The target is a PadR family transcriptional regulator from Streptomyces, and the sequence used may cover only one of its domains. Its binding site spans two short helical stretches, the loop between them, and a more distant loop and strand.

Target sequence: MTVRIPRKTRRIIMALHNAQRPLTGGDLCRITCHWPGTVYPALEQLERAGWIEKRPTPKSIHGYQLTDRGRQHAGLPARGGGPLEKAGD

The starting design is a 92-residue helical minibinder: MSYYERFYRADDYLEFAEREFKRGGADLRQLRRSLEAAQRLLRSIDEARERDKGSAGYEEKERTYQELAASIPEMRRRVRRLLREVRAAEAQ

The predicted pose of the binder on its target:
Amino acid sequence: MTVRIPRKTRRIIMALHNAQRPLTGGDLCRITCHWPGTVYPALEQLERAGWIEKRPTPKSIHGYQLTDRGRQHAGLPARGGGPLEKAGD
Amino acid sequence: MSYYERFYRADDYLEFAEREFKRGGADLRQLRRSLEAAQRLLRSIDEARERDKGSAGYEEKERTYQELAASIPEMRRRVRRLLREVRAAEAQ
């Protein structure tokens, strides 16, 4: 079942999908050009739904990345099963 | 929410507000709300520390607090300073 995803939340998901590393909440504010008051409630919702997970970063603060569940719900390819750059995905 | 998460989330609110205030033209109400959120997050670290005394994992949590202890008052002062400026601008 496809869940309706607000535009601001979709921008967060796409930023996480395209990143080469986990992104902090601060990174997401800068990338999406949204206030922390918009970004952090969205991250909490996504984490509660199991679409994102926390990962350590080099600066001892948590970053976020998509789970396979989050990619599936957003219609994005799974990274654990292989990179999207291959045409047979 | 850990003490680290509270602190660095407060830092995000503060840094974003600092950049937007410096840039000019920002919504002053939104700036004020962001700084008030930072202030609440910083206060919540001390409140959580009090609740955690004597609990399981207290020693590890206290070690985390001590890593932040010098930085918390400094950030609180930065938040207060900017909040005064934003409130003064709102009153004009």
């Amino acid at each position: 079942m496809t869940v309706r995803i607000p535009r601001k939340t979709r921008r967060i998901i796409m930023a996480l999908h395209n990143a080469q590393r986990p992104l902090t909440g601060g990174d997401l504010c800068r990338i999406t050009c949204h206030w922390p008051g918009t970004v952090y409630p969205a991250l909490e919702q996504l984490e509660r739904a199991g679409w994102i997970e926390k990962r350590p970063t080099p600066k001892s603060i948590h970053g976020y990345q998509l789970t396979d569940r989050g990619r599936q719900h957003a219609g994005l390819p799974a990274r654990g099963g292989g990179p999207l750059e291959k045409a047979g995905d | 929410m850990s003490y680290y998460e509270r602190f660095y989330r407060a830092d995000d609110y503060l840094e974003f507000a600092e950049r937007e205030f410096k840039r000019g033209g920002a919504d002053l109400r939104q700036l004020r709300r962001s700084l008030e959120a930072a202030q609440r997050l910083l206060r919540s670290i001390d409140e959580a520390r009090e609740r955690d005394k004597g609990s399981a994992g207290y020693e590890e949590k206290e070690r985390t607090y001590q890593e932040l202890a010098a930085s918390i008052p400094e950030m609180r002062r930065r938040v207060r300073r900017l909040l005064r400026e934003v409130r003064a601008a709102e009153a004009q």

The target's site runs from Gly25 to Tyr40 and from Ser60 to Tyr64, and the binder faces it with helices 1 and 2. All structures and binding effects described here are computed, not measured. Each variant is built on and compared with the current lead, the best design so far, which at first is the starting design.

## Variant 1: F16N

F16N is expected to reduce affinity. In the current lead, the binder's Phe16 lies against the target's Cys29, His34, Trp35 and Pro36. Asparagine is smaller and polar, and probably covers this largely nonpolar patch poorly, although the variant cannot be placed reliably on the target.

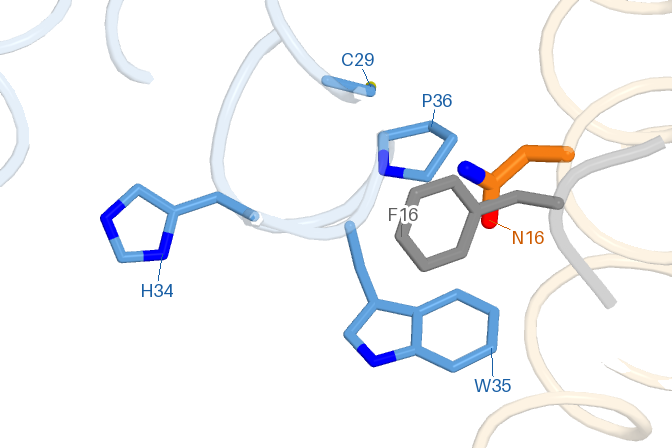
F16N beside the target's Cys29, His34, Trp35 and Pro36, with the old side chain gray, the new one orange and target residues blue. Each close-up shows one of several predicted models, with close polar atoms joined by dashes; a bond that most other predictions lack is treated as absent in the text.

## Variant 2: R9L+Y13V+Q30Y

With R9L+Y13V+Q30Y, predicted binding is much weaker. The binder's Arg9 and Tyr13 normally meet the target's Tyr40, with Tyr13 also covering Pro36 and Gly37. On helix 2, its Gln30 hydrogen-bonds to the target's Trp35. No dependable binding geometry emerges, and the loss cannot be assigned to one swap.

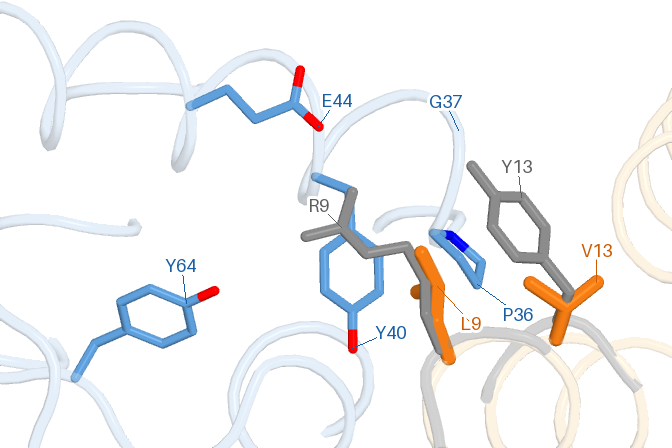
R9L and Y13V, overlaid on the earlier design's pose, near the target's Pro36, Gly37 and Tyr40.

## Variant 3: R9H+Y13I+F16H

R9H+Y13I+F16H sharply reduces predicted binding. These binder positions line one face of helix 1, which follows the target from Tyr40 to Cys29. Shorter or more polar side chains may fit that surface less closely, but the modelled complex is too uncertain to show it.

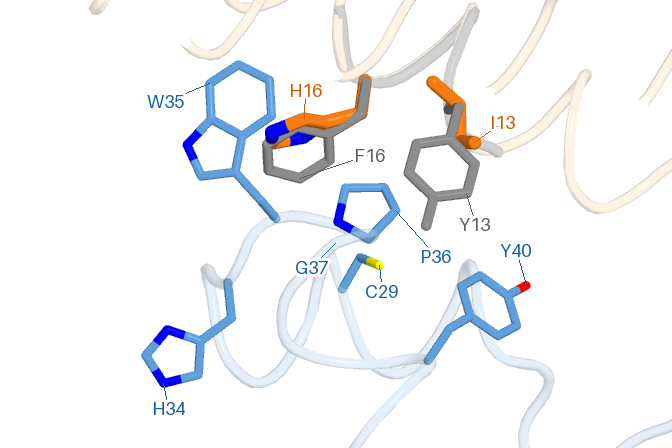
F16H and Y13I, superimposed on the earlier design's pose, with the target's Cys29, Trp35, Pro36 and Tyr40.

## Variant 4: Y13H+F16Y+E20D

For Y13H+F16Y+E20D, predicted binding is weaker, even though the swaps look conservative. Binder positions 13 and 16 keep their rings but become more polar around the target's Pro36, while the binder's Glu20, which rests on the target's Trp35, is shortened. Where the new side chains settle is unclear.

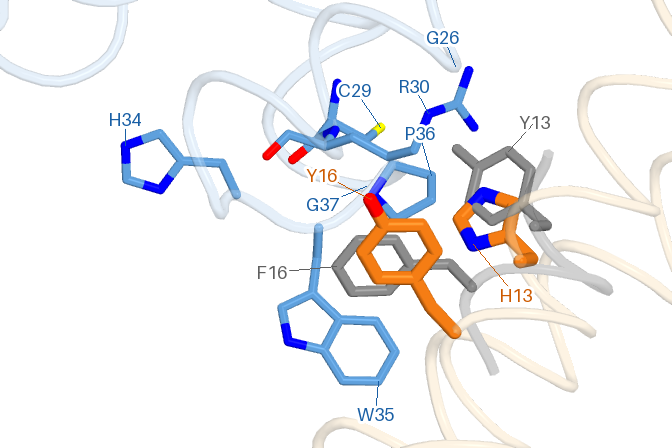
F16Y and Y13H near the target's His34, Trp35, Pro36 and Gly37.

## Variant 5: Y4I+R9A+E20I

Y4I+R9A+E20I is expected to reduce affinity greatly. The binder's Tyr4 only grazes the target's Ser60, whereas its Arg9 and Glu20 lean on the target's Tyr40 and Trp35. Alanine may be too short to reach Tyr40, though an unresolved placement and simultaneous swaps leave that open.

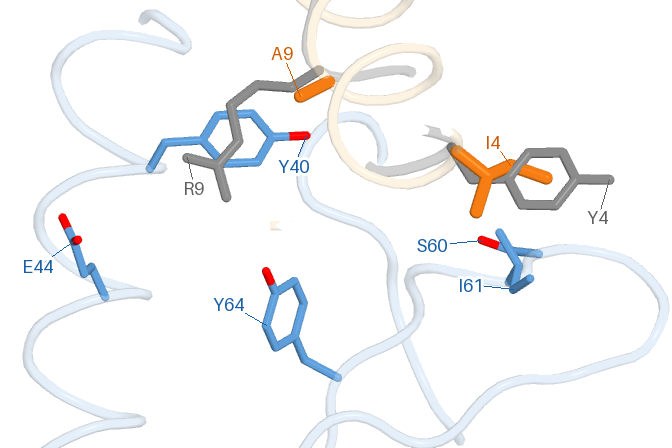
Y4I and R9A with the target's Tyr40, Ser60 and Ile61.

## Variant 6: R9Y+D12E+Y13I

Predicted binding falls steeply with R9Y+D12E+Y13I. The binder's Asp12 hydrogen-bonds to the target's Tyr40 and to the backbone of Gly26. Glutamate keeps the charge but adds a carbon, which could spoil that geometry. Both flanking contacts with Tyr40 are altered too, and the prediction yields no trustworthy arrangement.

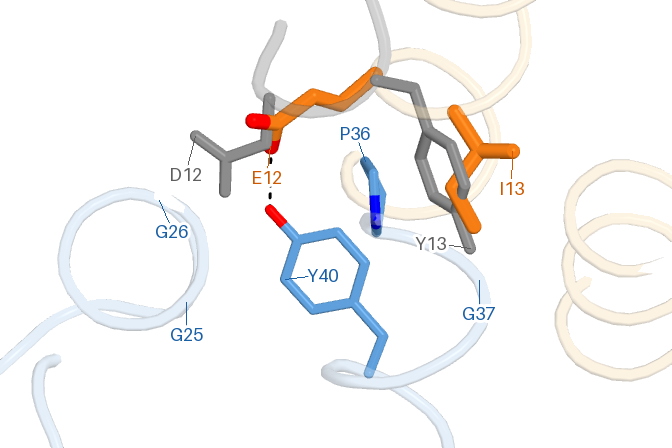
D12E and Y13I near the target's Gly26, Pro36, Gly37 and Tyr40.

## Variant 7: R9V

R9V alone makes predicted binding weaker. The binder's long Arg9 side chain lies against the target's Tyr40. In this background, the shorter, branched valine apparently does not replace it adequately, although the variant's own contacts cannot be read with confidence.

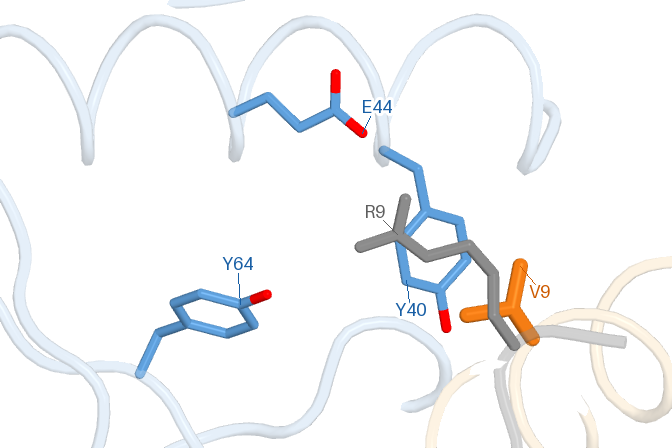
R9V with the target's Tyr40, Glu44 and Tyr64.

## Variant 8: Y13M+R19L+E20M

Y13M+R19L+E20M gives reduced predicted binding. The binder loses the Tyr13 ring over the target's Pro36, Gly37 and Tyr40, along with Arg19, which brushes the target's Arg30, and Glu20, beside the target's Trp35. The bound position is uncertain, but simply adding nonpolar side chains does not appear to be enough. The starting design remains the current lead.

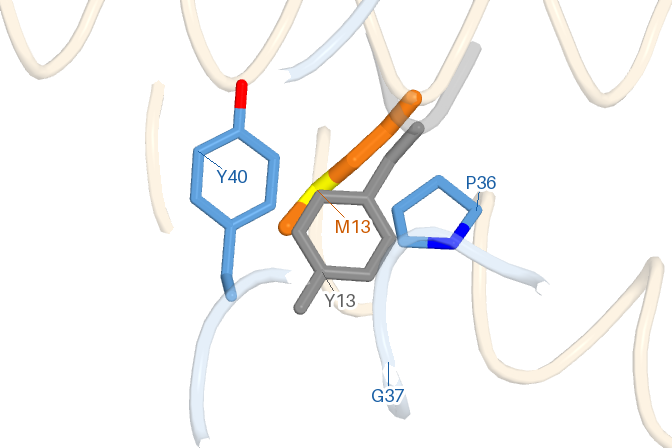
Y13M beside the target's Pro36, Gly37 and Tyr40.

## Variant 9: Y4R

Y4R is expected to enhance affinity greatly. Where the binder's Tyr4 only skims the target's Ser60, arginine settles against both Ser60 and Ile61. Its long, flexible chain probably follows this loop better than a rigid ring does, and no salt bridge is seen. This variant becomes the current lead.

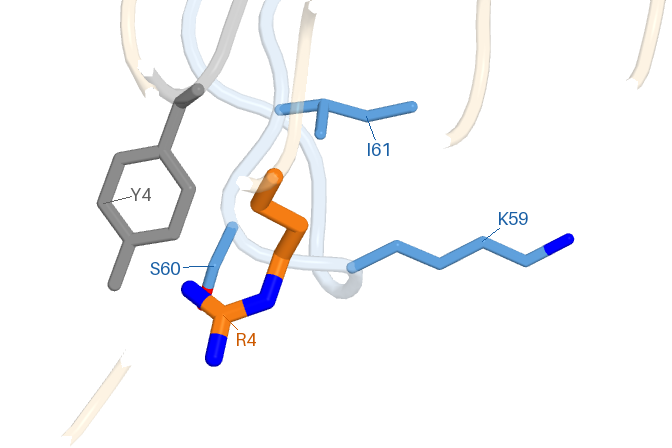
Y4R next to the target's Lys59, Ser60 and Ile61.

## Variant 10: E5F+Y8F+R9V

With E5F+Y8F+R9V, predicted binding is far weaker. The binder's Glu5 touches the target's Ile61 and hydrogen-bonds to His62, whereas Phe5 lies against Lys54 and His62 without that bond. Binder residue 8 moves from the target's Ile61 to Thr24 and His62, while Val9 keeps the contact with Tyr40.

Elsewhere, the binder's Arg4 leaves the target's Ser60 and Ile61, and its Tyr13 leaves the target's Tyr40. The pattern suggests that helix 1 has slipped away from the Ile61 loop.

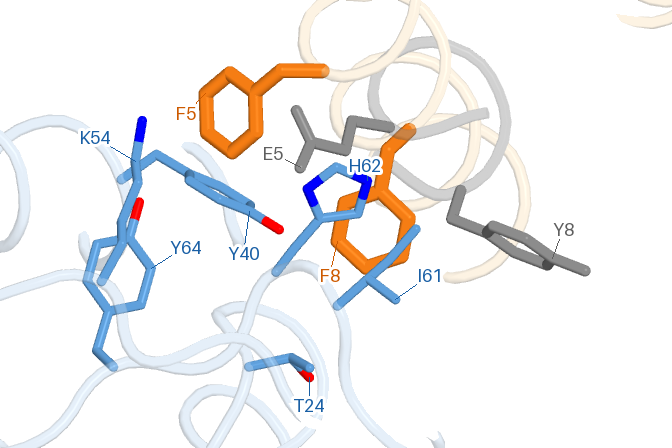
E5F and Y8F among the target's Thr24, Lys54, Ile61 and His62.

## Variant 11: E5F+R9V+S34G

E5F+R9V+S34G improves predicted binding. The binder's Phe5 again gives up the hydrogen bond to the target's His62, but now lies against both His62 and Tyr40, with Val9 also meeting Tyr40. On helix 2, Gly34 makes only faint contact with the target's Trp35, where serine sat against it.

The binder's Tyr13 trades its packing against the target's Gly37 and Tyr40 for contact with Trp35 and a hydrogen bond to the Gly37 backbone. The target's Pro36 gains the binder's Asp12 as a neighbor and loses Phe16.

E5F and R9V also appear in variant 10, so their effect seems to depend on their surroundings. Glycine may give the interface room to resettle, but it is not tested alone. All three swaps enter the current lead.

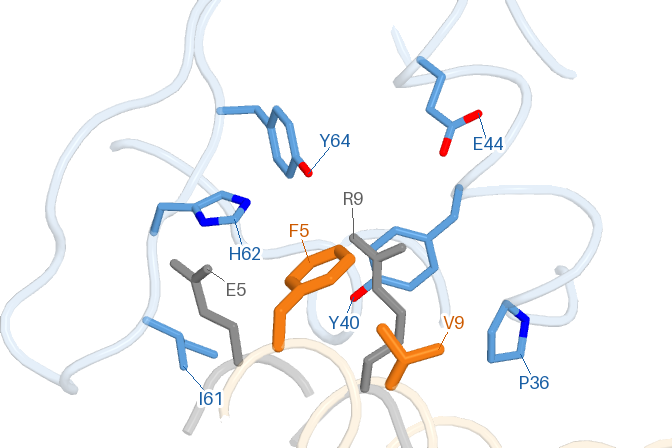
E5F and R9V with the target's Tyr40, Ile61 and His62.

## Variant 12: Y13L

Predicted binding is much reduced by Y13L. The binder's Tyr13 covers the target's Trp35 and Pro36 and hydrogen-bonds to the Gly37 backbone. Leucine has neither a flat ring nor a hydroxyl, and the variant finds no convincing placement. This single swap suggests that nonpolar bulk alone is insufficient here.

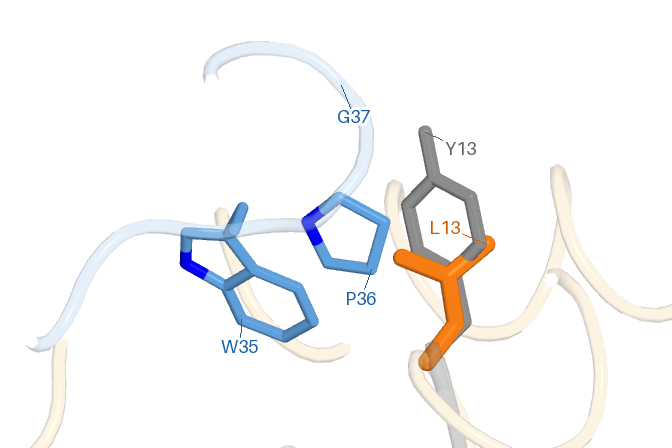
Y13L, laid over the earlier design's pose, beside the target's Trp35, Pro36 and Gly37.

## Variant 13: V9R+F16W+G34N

V9R+F16W+G34N is expected to reduce affinity substantially. The binder's Arg9 stays on the target's Tyr40 and adds a salt bridge to Glu44. Its Trp16 reaches the target's Cys29, Arg30 and Pro36, keeping His34 and Trp35 but leaving Cys33. Its Asn34 meets the target's Trp35 and hydrogen-bonds to the Gly37 backbone.

Meanwhile, the binder's Arg4, Phe5 and Asp12 lose contact with the target's Ser60, Tyr40 and Pro36, respectively. The larger side chains may displace helix 1, so attractive new contacts need not add up to a better interface.

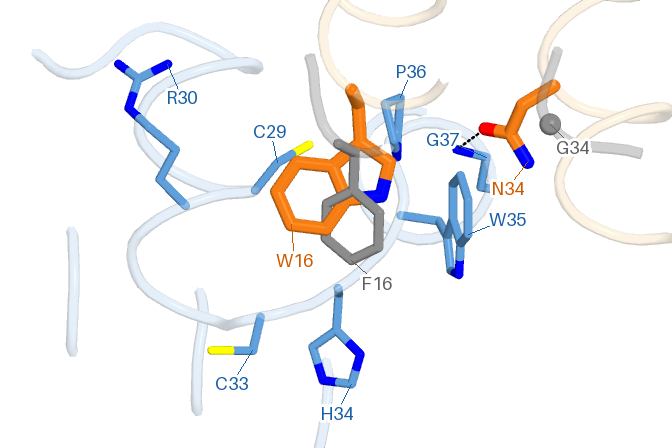
F16W and G34N around the target's Cys29, Arg30, Trp35 and Gly37.

## Variant 14: R4F

R4F leaves predicted binding weaker. The binder's Arg4 rests on the target's Ser60, while phenylalanine finds no lasting partner. Together with variant 9, this suggests that the position suits arginine's flexible, polar side chain better than an aromatic ring.

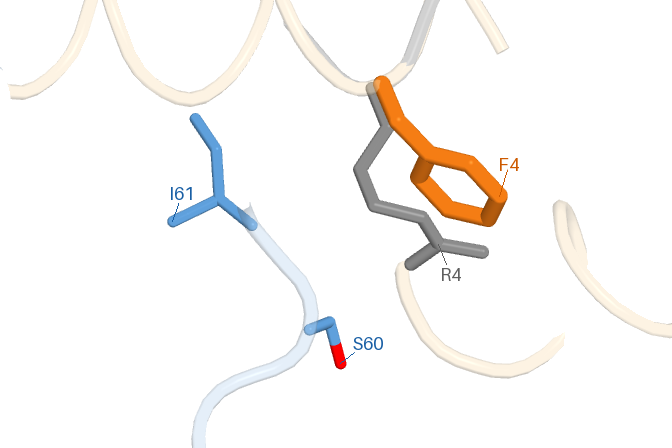
R4F near the target's Ser60 and Ile61.

## Variant 15: V9A

With V9A, predicted binding is markedly weaker. Alanine lacks the methyl branches with which the binder's Val9 can meet the target's Tyr40. A gap beside that ring is a plausible cause, though the complex is not modelled reliably.

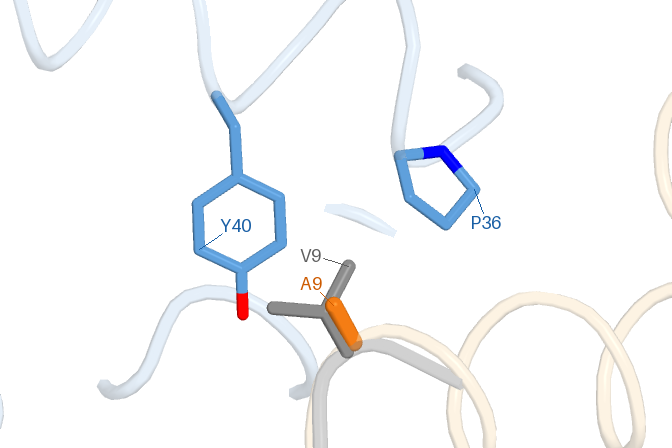
V9A, superimposed on the earlier design's pose, with the target's Pro36 and Tyr40.

## Variant 16: Y8W+Y13N+F16S

Y8W+Y13N+F16S brings a large drop in predicted binding. The binder's Tyr8, against the target's Ile61, grows bulkier, while Tyr13 and Phe16, around the target's Trp35, become small and polar. No clear binding mode results. Losing these rings fits variants 1 and 12, so little can be concluded about tryptophan at position 8.

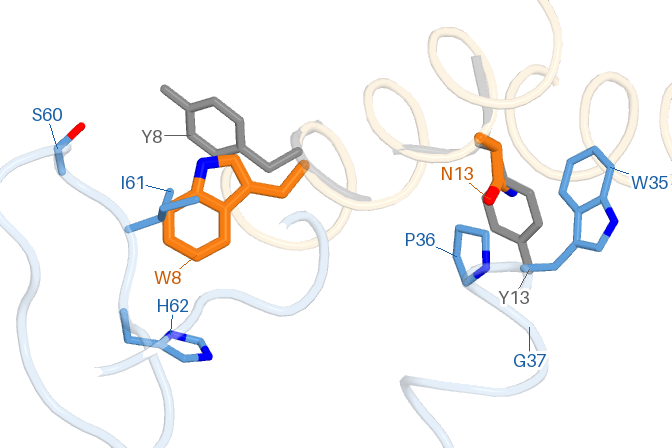
Y8W and Y13N, overlaid on the earlier design's pose, near the target's Trp35, Gly37 and Ile61.

## Variant 17: Y8F+D11R+R87E

For Y8F+D11R+R87E, predicted binding is stronger. The binder's Phe8 keeps tyrosine's contact with the target's Ile61, so the hydroxyl appears dispensable. Binder positions 11, on helix 1, and 87, on helix 3, reverse charge without steadily touching the target before or after. A salt bridge between the binder's Glu15 and the target's Arg30 is lost. These contacts do not explain the gain, and no single swap can claim it. All three are kept.

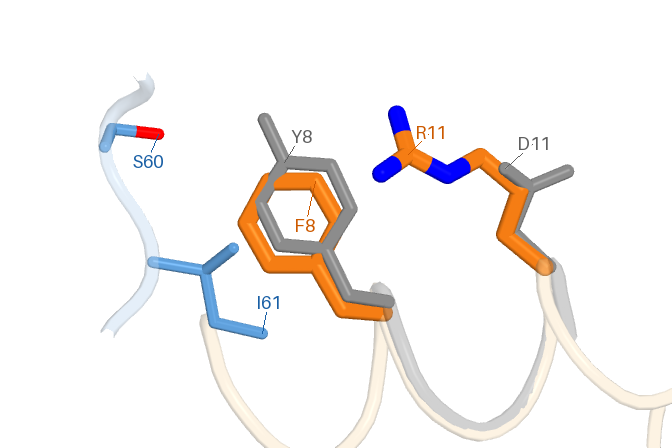
Y8F and D11R near the target's Ser60 and Ile61.

## What the target wants

Variant 17 is the best design overall, carrying Y4R+E5F+Y8F+R9V+D11R+S34G+R87E. Its predicted binding is far stronger than that of the starting design, and its interface is modelled with confidence.

Final sequence: MSYRFRFFVARDYLEFAEREFKRGGADLRQLRRGLEAAQRLLRSIDEARERDKGSAGYEEKERTYQELAASIPEMRRRVRRLLREVEAAEAQ

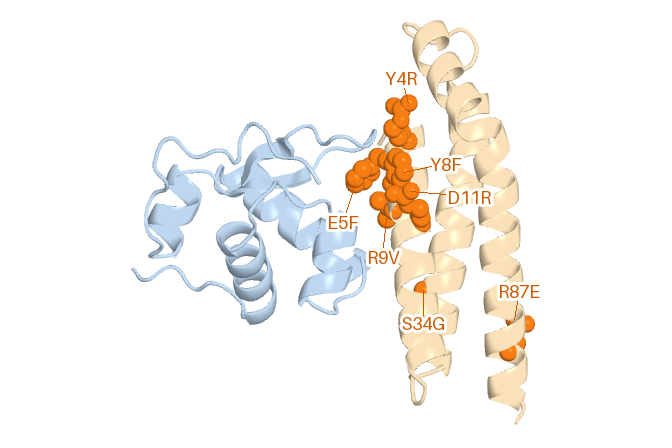
The final complex, with the target pale blue, the binder pale orange and side chains that differ from the start as orange spheres.

The predictions favor a binder that surrounds the target's Trp35 and Pro36. Binder position 13 does best with tyrosine, which combines a ring with a hydrogen bond to the target's Gly37 backbone, and position 16 with phenylalanine. The binder's Ala17, Gln30 and Leu31 complete the cover over Trp35. Its Asp12 supplies short-reach hydrogen bonds to the target's Gly26 backbone and Tyr40, although it is never changed alone.

Toward the start of helix 1, the predictions favor nonpolar contact: the binder's Phe5 against the target's Tyr40 and His62, Phe8 against Ile61, and Val9 against Tyr40. Phe5 and Val9 are favored only in designs that also carry Gly34. Arginine is preferred to tyrosine or phenylalanine at binder position 4, although it is not among the final design's steady contacts.

The computed results argue against removing the rings at binder positions 13 and 16, shrinking position 9 to alanine, or adding bulk that gains local contacts at the expense of the fit along helix 1.